The chemical problem at this site on the tail terminator from Tankvirus was a mixed surface: aromatic rings lay among charged and polar groups, spread over strands, loops and helices. A binder had to cover the rings without stranding the charges. Every structure and binding outcome here was predicted by a model, and none was measured in an experiment.

Target sequence: MNALDLNPEPKVVGFRTAIEVLRTLAELMEQHPDLPHPVVNFDYDDAKSEYINCVRFSIWDFGPGKEERSLHKINTIVEAFPDHIQWVPSDPSAEKDAFAAKYFKVKAMWGNVEVTISCGADLIGQEVDVVNAGPQVRLEDGTLHALRQTMHIWRPNPGLSPRIMNQAKALELAQSGPAMQELEATEVF

Starting minibinder: MSREEEREMVFREVVSQFRDGLRNSDASPEEKLEMIEEFYDFLMDFFGLDDSFTLEALKRLLR

The two are predicted to dock like this:
């Protein structure tokens, strides 16, 4: 091998994309010194012969004020990314897996890179009880009575960025049937 | 990624972030011990760990 080696290693397209992600992310971190530290993953996908890149922010906090600090961290991340980024929130109460139900995740595409923000569901929201009209039963006197059903619904902290909350509200409205009556969050029949 | 691999990854992330918070804290040694004990209770509940994971094992991870 000498100076005439004209067939170097093939360029790895995923690798170049990863370098661009790292450079852009470093610029964001310089502009936002309070940005939580992300993890950047470069996984090689054998089936696609390319690297898969993702940026992940995992938000955990402990002790008094943890909910307020977690809210601030999540909002700081969202505000650091360009305004056109579409943040798609999860609904922990819709998760069937018990462990997945403990998480709140928000995902967006940043170019061809997936950005994920994850946080314990209890840090950034709370379960509330919603009492709805349930199935009707016939009483011994012949009258029909609607049973009340309690649903345990997770709702995000209302202080979450509008960039997340507007998408969450849109999803809630799209899933609603007739307007649900909010009776009292603490009563169960 | 399997659900078990995700649980292990999250566990490492949670411990790492708590460790960093503990190292940057101005809390007294007594207050830090209390924080560690509360964190141990959180881990046991959140991850569904049994008694084979001890407080002493956590202290070793936090070094």

The target's aromatic residues were Trp60 and Phe62 in a loop, Phe99 in a helix and Tyr103 on a strand. The binder met them with the first two of its three helices. Each variant was compared with the working design, initially this starting sequence.

## Variant 1: Positions 10, 13 and 47

Mutating the binder's valine 10 to proline, glutamate 13 to glutamine and phenylalanine 47 to isoleucine was predicted to make binding much weaker. No reliable pose emerged. Val10 had rested against the target's Trp60, Phe99 and Tyr103, Phe47 against its Phe99, and Glu13 had formed a salt bridge with its Arg56. Proline may have distorted helix 1, while glutamine removed the bridging charge.

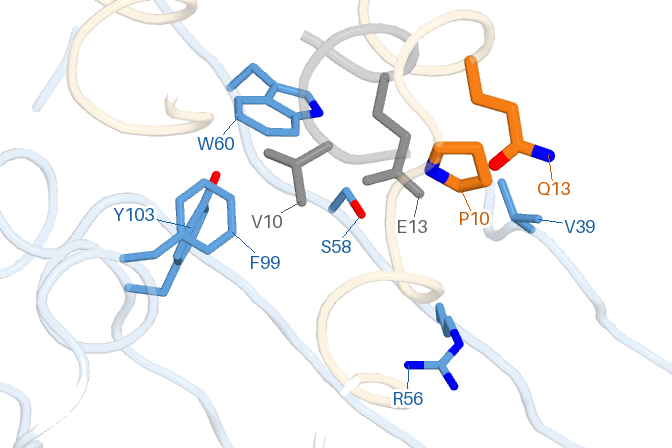
Glutamate 13 to glutamine and valine 10 to proline are shown near Arg56, Ser58, Trp60 and Phe99, with old side chains gray, new ones orange and target residues blue. Only one of the repeated predictions is pictured each time, with dashes for its possible hydrogen bonds; the text counts only contacts that most of the models share.

## Variant 2: Larger rings

Changing valine 10 to tyrosine, glutamine 17 to tryptophan and phenylalanine 46 to tyrosine gave a predicted loss of affinity. The complex could not be modelled confidently. Gln17 had hydrogen-bonded to the target's backbone at Ser58 and Trp60, and Phe46, in helix 2, had lain against the target's Trp60, Phe99 and Lys102. The added bulk may have crowded these positions.

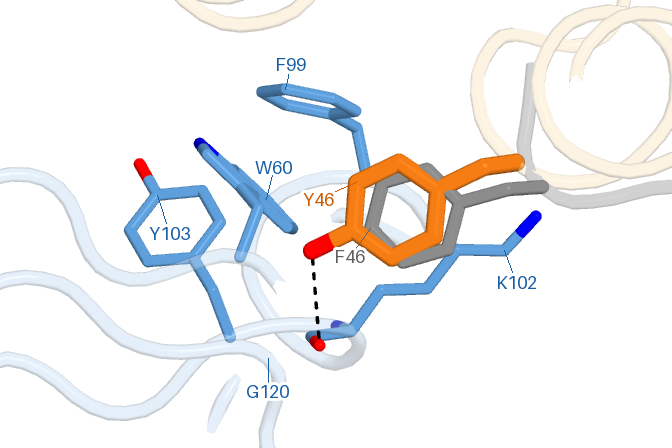
Phenylalanine 46 to tyrosine is shown beside the target's Trp60, Phe99, Lys102 and Tyr103.

## Variant 3: Two arginines

With arginine 3 to lysine and arginine 7 to lysine, the target was predicted to be held about equally tightly. Lys7 lay against the target's Phe99 as arginine had, suggesting that either long side chain could cover the ring. Lys3 only grazed the target's Asp97, so the former salt bridge there seemed to matter little. The working design stayed unchanged.

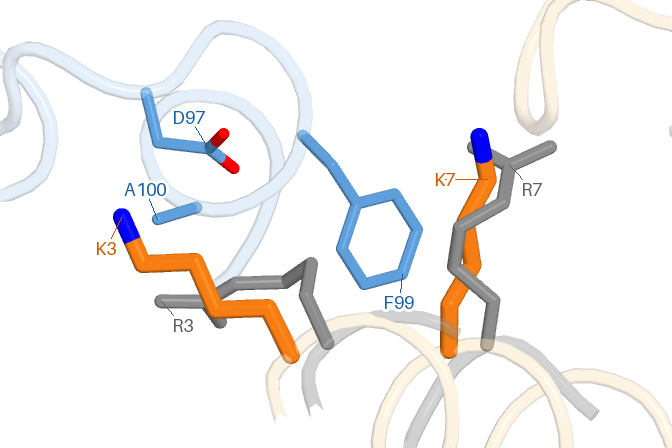
Arginines 3 and 7 to lysine are shown near the target's Asp97 and Phe99.

## Variant 4: Along helix 1

Arginine 7 to alanine, glutamate 13 to serine and glutamine 17 to leucine rendered the modelled binder far less sticky toward the target. Its placement was uncertain. Alanine offered little to cover the target's Phe99, serine had no charge for its Arg56, and leucine could not replace glutamine's hydrogen bonds. Any of these could have contributed.

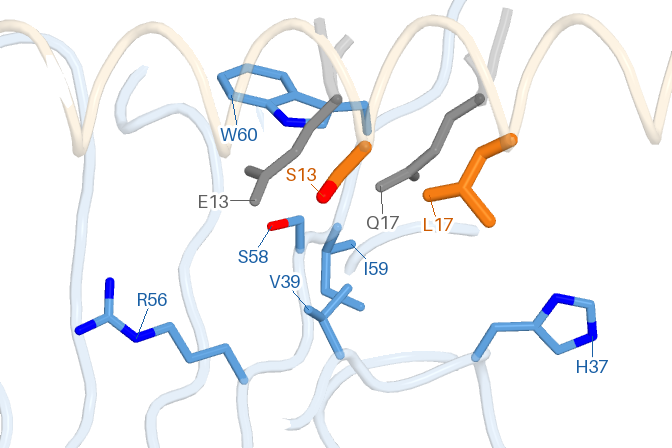
Glutamine 17 to leucine and glutamate 13 to serine are shown near the target's Arg56, Ser58 and Trp60.

## Variant 5: Aliphatic replacements

After glutamate 13 to alanine, phenylalanine 18 to leucine and phenylalanine 46 to isoleucine, predicted recognition of the target deteriorated sharply. No dependable pose was found. Phe18 had touched the target's Phe62, so this variant probably sacrificed ring packing on both helices as well as the salt bridge to the target's Arg56.

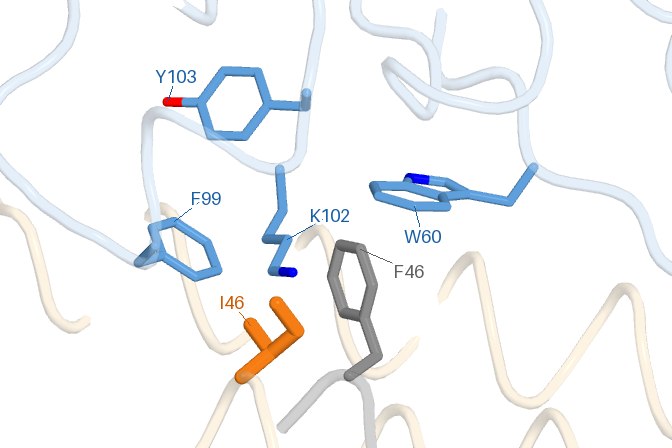
Phenylalanine 46 to isoleucine is shown beside the target's Trp60, Phe99 and Lys102.

## Variant 6: Positions 9, 14 and 18

Introducing methionine 9 to leucine, valine 14 to lysine and phenylalanine 18 to histidine was expected to weaken binding greatly. The model settled on no clear arrangement. These residues had contacted the target's Arg56, Trp60 and Phe62, respectively. Burying lysine's charge and a more polar ring against the aromatic loop was plausibly costly.

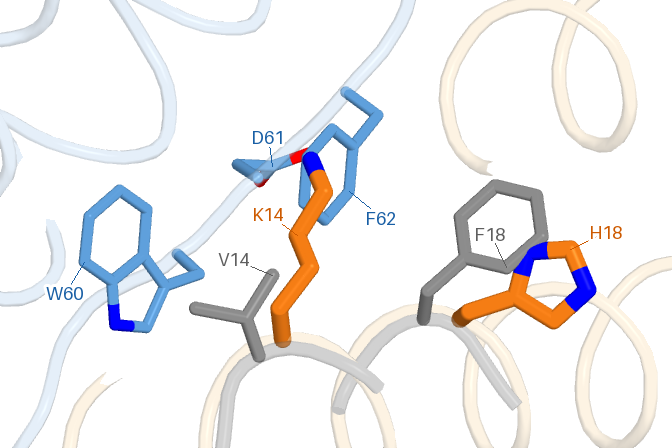
Valine 14 to lysine and phenylalanine 18 to histidine are overlaid on the earlier design's pose near the target's Trp60 and Phe62.

## Variant 7: Rings of helix 2

Phenylalanine 42 to tyrosine with phenylalanine 46 to lysine brought a drop in predicted affinity. The pose was unreliable. Phe42 had spanned the target's Trp60 and Phe62, where a hydroxyl may have lacked a partner. Lysine at 46 would have brought a like charge near the target's Lys102.

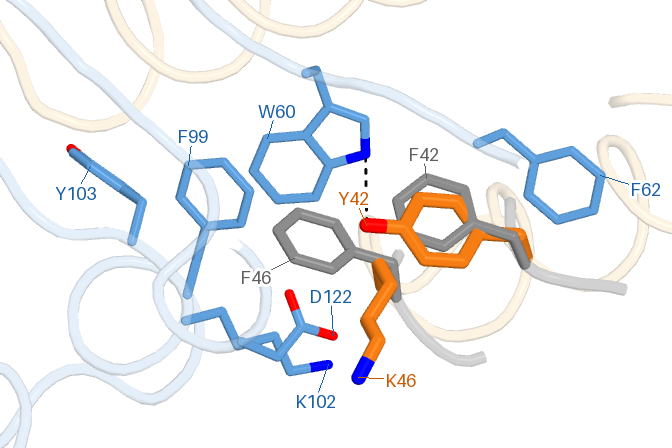
Phenylalanine 46 to lysine and phenylalanine 42 to tyrosine are shown near the target's Trp60, Phe62 and Lys102.

## Variant 8: Positions 17, 39 and 47

With glutamine 17 to methionine, phenylalanine 39 to isoleucine and phenylalanine 47 to lysine, the target was expected to be held far more weakly. No trustworthy complex resulted. Methionine gave up the hydrogen-bonding amide, and the other mutations removed rings that had met the target's Phe62 and Phe99 and may also have supported the binder's fold.

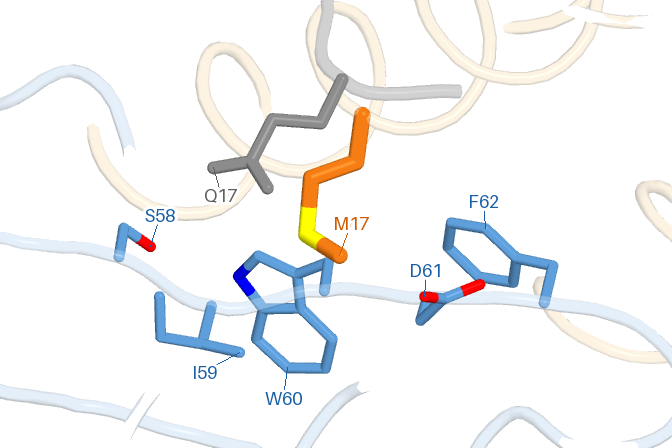
Glutamine 17 to methionine is overlaid on the earlier design's pose near the target's Ser58 and Trp60.

## Variant 9: Shorter side chains

Glutamate 13 to aspartate and leucine 61 to valine made the binder stickier in the prediction. Asp13 kept the salt bridge to the target's Arg56 and the hydrogen bond to its Ser58, while position 61, in helix 3, stayed off the interface. The binder's Gln17 lost its bond to the target's Trp60 backbone. However, the binder's Glu38 now reached the target, lying against Phe62, hydrogen-bonding to the Gly63 backbone and pairing with Lys66. The shorter acid may have let the binder settle differently, though neither mutation was tested alone. This became the working design.

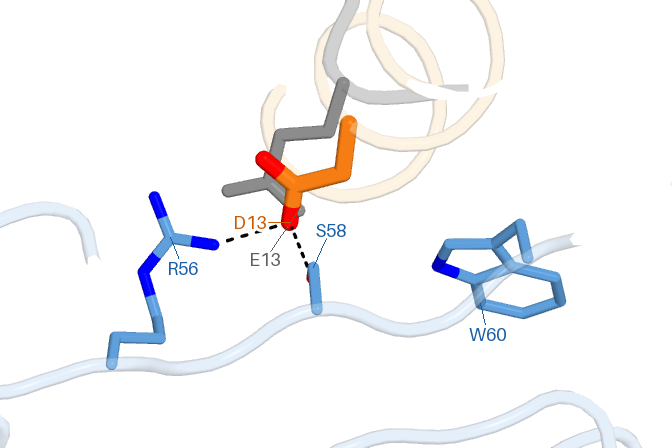
Glutamate 13 to aspartate is shown beside the target's Arg56, Ser58 and Trp60.

## Variant 10: Positions 3, 7 and 39

On making arginine 3 to lysine, arginine 7 to phenylalanine and phenylalanine 39 to aspartate, computed recognition deteriorated severely. The pose was left unresolved. Lys3 had been tolerated earlier, so suspicion fell on the rigid ring beside the target's Phe99 and especially the carboxylate against its Phe62.

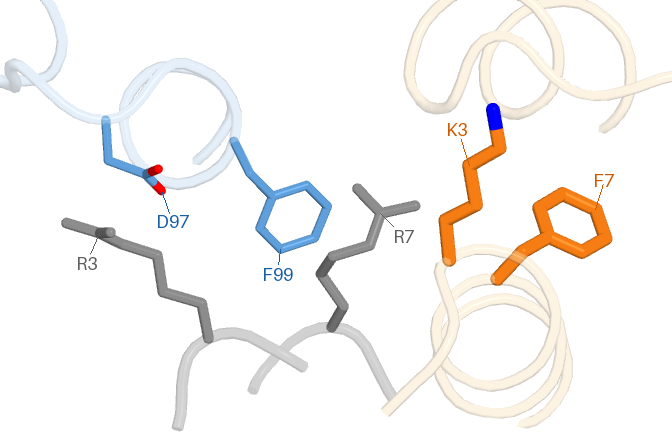
Arginine 3 to lysine and arginine 7 to phenylalanine are overlaid on the earlier design's pose near the target's Asp97 and Phe99.

## Variant 11: Positions 7, 38 and 46

Adding arginine 7 to lysine, glutamate 38 to arginine and phenylalanine 46 to leucine was predicted to make binding weaker. Lys7 still covered the target's Phe99, but Arg38 lost all of glutamate's steady contacts, perhaps repelled by the target's Lys66. Leu46 lost the target's Trp60 and the backbone hydrogen bond to its Lys102. A new salt bridge from the binder's Asp45 to that lysine and Gln17's restored bond to the target's Trp60 apparently did not compensate.

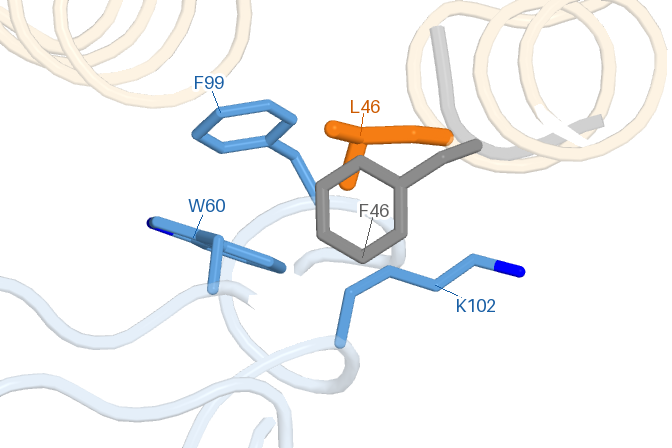
Phenylalanine 46 to leucine is shown beside the target's Trp60, Phe99 and Lys102.

## Variant 12: Adjacent positions

Aspartate 13 to methionine with valine 14 to isoleucine gave a large predicted loss of affinity. No convincing pose remained. Methionine left the target's Arg56 without its acidic partner, and isoleucine may have crowded the target's Trp60 and Phe62, both of which Val14 had been touching.

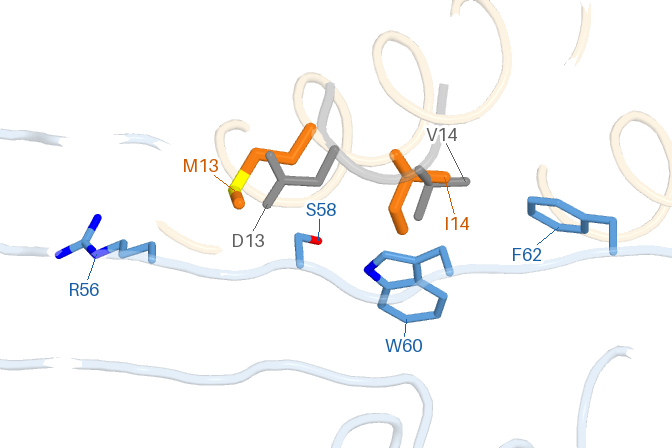
Aspartate 13 to methionine and valine 14 to isoleucine are shown near the target's Arg56, Ser58, Trp60 and Phe62.

## Variant 13: Positions 3, 17 and 54

With arginine 3 to lysine, glutamine 17 to aspartate and threonine 54 to valine, the target was predicted to be held more tightly. Asp17 hydrogen-bonded to the target's Ser58 side chain and Trp60 backbone and nestled against both residues. Lys3 kept the salt bridge to the target's Asp97, and Val54 made no lasting contact. The binder's Asp13 and Asp45 lost hydrogen bonds to the target's Ser58 and Lys102, respectively. The short carboxylate at 17 was a plausible but unproven source of the gain. All three mutations entered the working design.

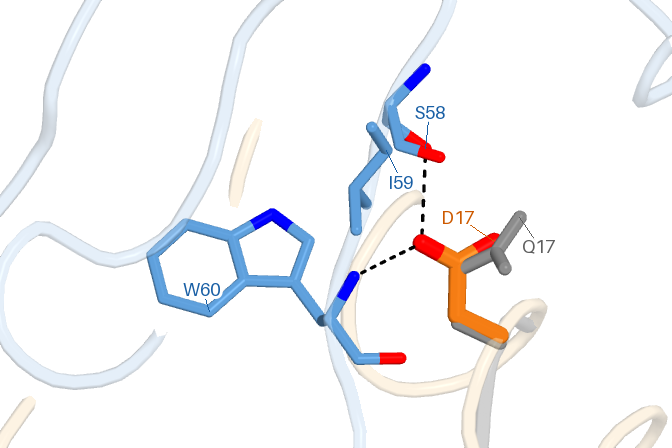
Glutamine 17 to aspartate is shown beside the target's Ser58, Ile59 and Trp60.

## Variant 14: Positions 12, 39 and 44

Arginine 12 to glutamate, phenylalanine 39 to valine and methionine 44 to isoleucine left the modelled binder less sticky. Val39 still touched the target's Phe62, and the other two positions remained off the interface. The contacts did not explain the loss, although valine offered less surface than a ring.

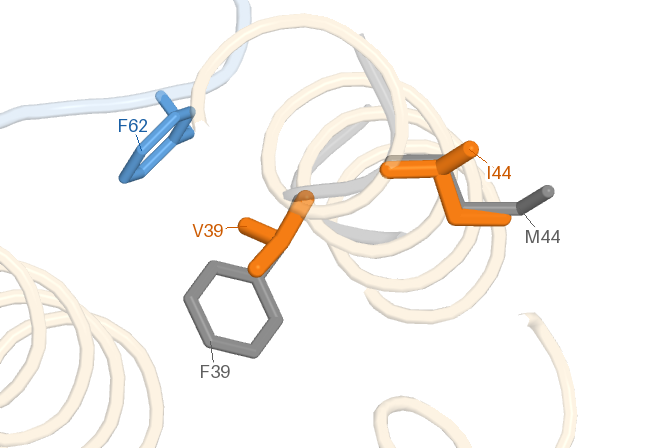
Phenylalanine 39 to valine and methionine 44 to isoleucine are shown with the target's Phe62.

## Variant 15: Positions 17, 39 and 46

After aspartate 17 to asparagine, phenylalanine 39 to histidine and phenylalanine 46 to leucine, predicted recognition deteriorated greatly. Asn17 bonded to the target's Ser58 backbone instead of its side chain and lost the bond to its Trp60. His39 and Leu46 kept their packing partners, but Leu46 lacked the backbone bond to the target's Lys102. The binder's Glu6 gained contact with the target's Tyr103, and Asp13 rejoined the target's Ser58. These gains seemingly could not offset the lost bonds and smaller nonpolar surfaces.

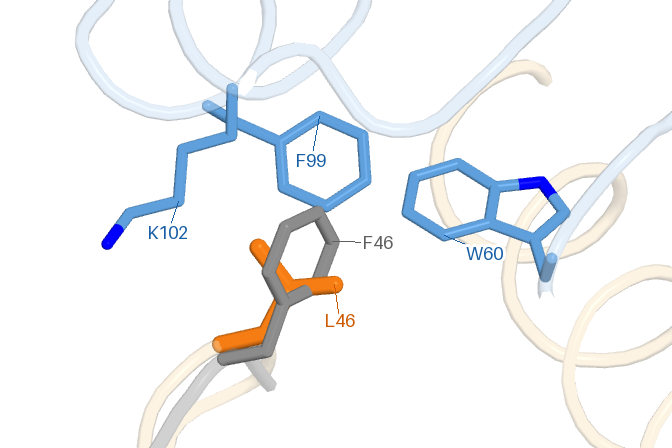
Phenylalanine 46 to leucine is shown with the target's Trp60, Phe99 and Lys102.

## Variant 16: Polar exchanges

Adding asparagine 24 to glutamate, glutamate 37 to lysine and aspartate 51 to glutamate was predicted to make binding tighter. None of these positions contacted the target steadily before or after, so contacts gave no explanation. Better helix stability or charge balance was possible. All three mutations were kept.

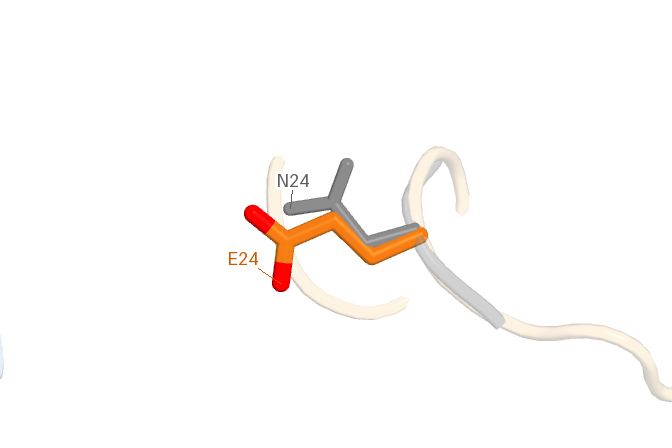
Asparagine 24 to glutamate is shown, with no target residue close enough to draw.

## What the predictions favored

Variant 16, which also carried the mutations of variants 9 and 13, was the best design overall. It had a confidently modelled interface and was predicted to bind far better than the start.

Final minibinder: MSKEEEREMVFRDVVSDFRDGLRESDASPEEKLEMIKEFYDFLMDFFGLDESFVLEALKRVLR

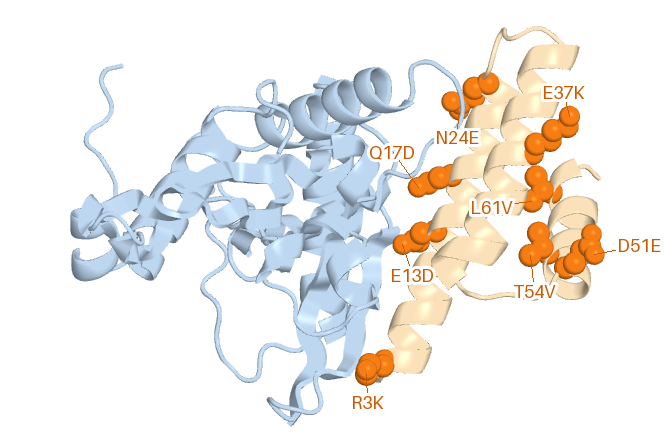
The final complex is shown with the target pale blue, the binder pale orange and side chains that differ from the start as orange spheres.

Because mutations always came in groups, the preferences at single positions remained inferences. The predictions favored a nonpolar center over the target's Trp60, Phe62 and Phe99, built from compact valines at binder positions 10 and 14 and phenylalanines at 18, 39, 42, 46 and 47. Around it they favored acids: Asp13 for the target's Arg56, Asp17 for its Ser58 and Trp60 backbone, and Glu38 for its Gly63 backbone and Lys66. Binder positions 3 and 7 accepted either arginine or lysine.

The predictions argued against neutralizing position 13, reversing the charge at 38, or placing proline in helix 1. They also disfavored enlarging the central valines, shrinking the phenylalanines, or pressing charged and polar replacements against the target's aromatic rings.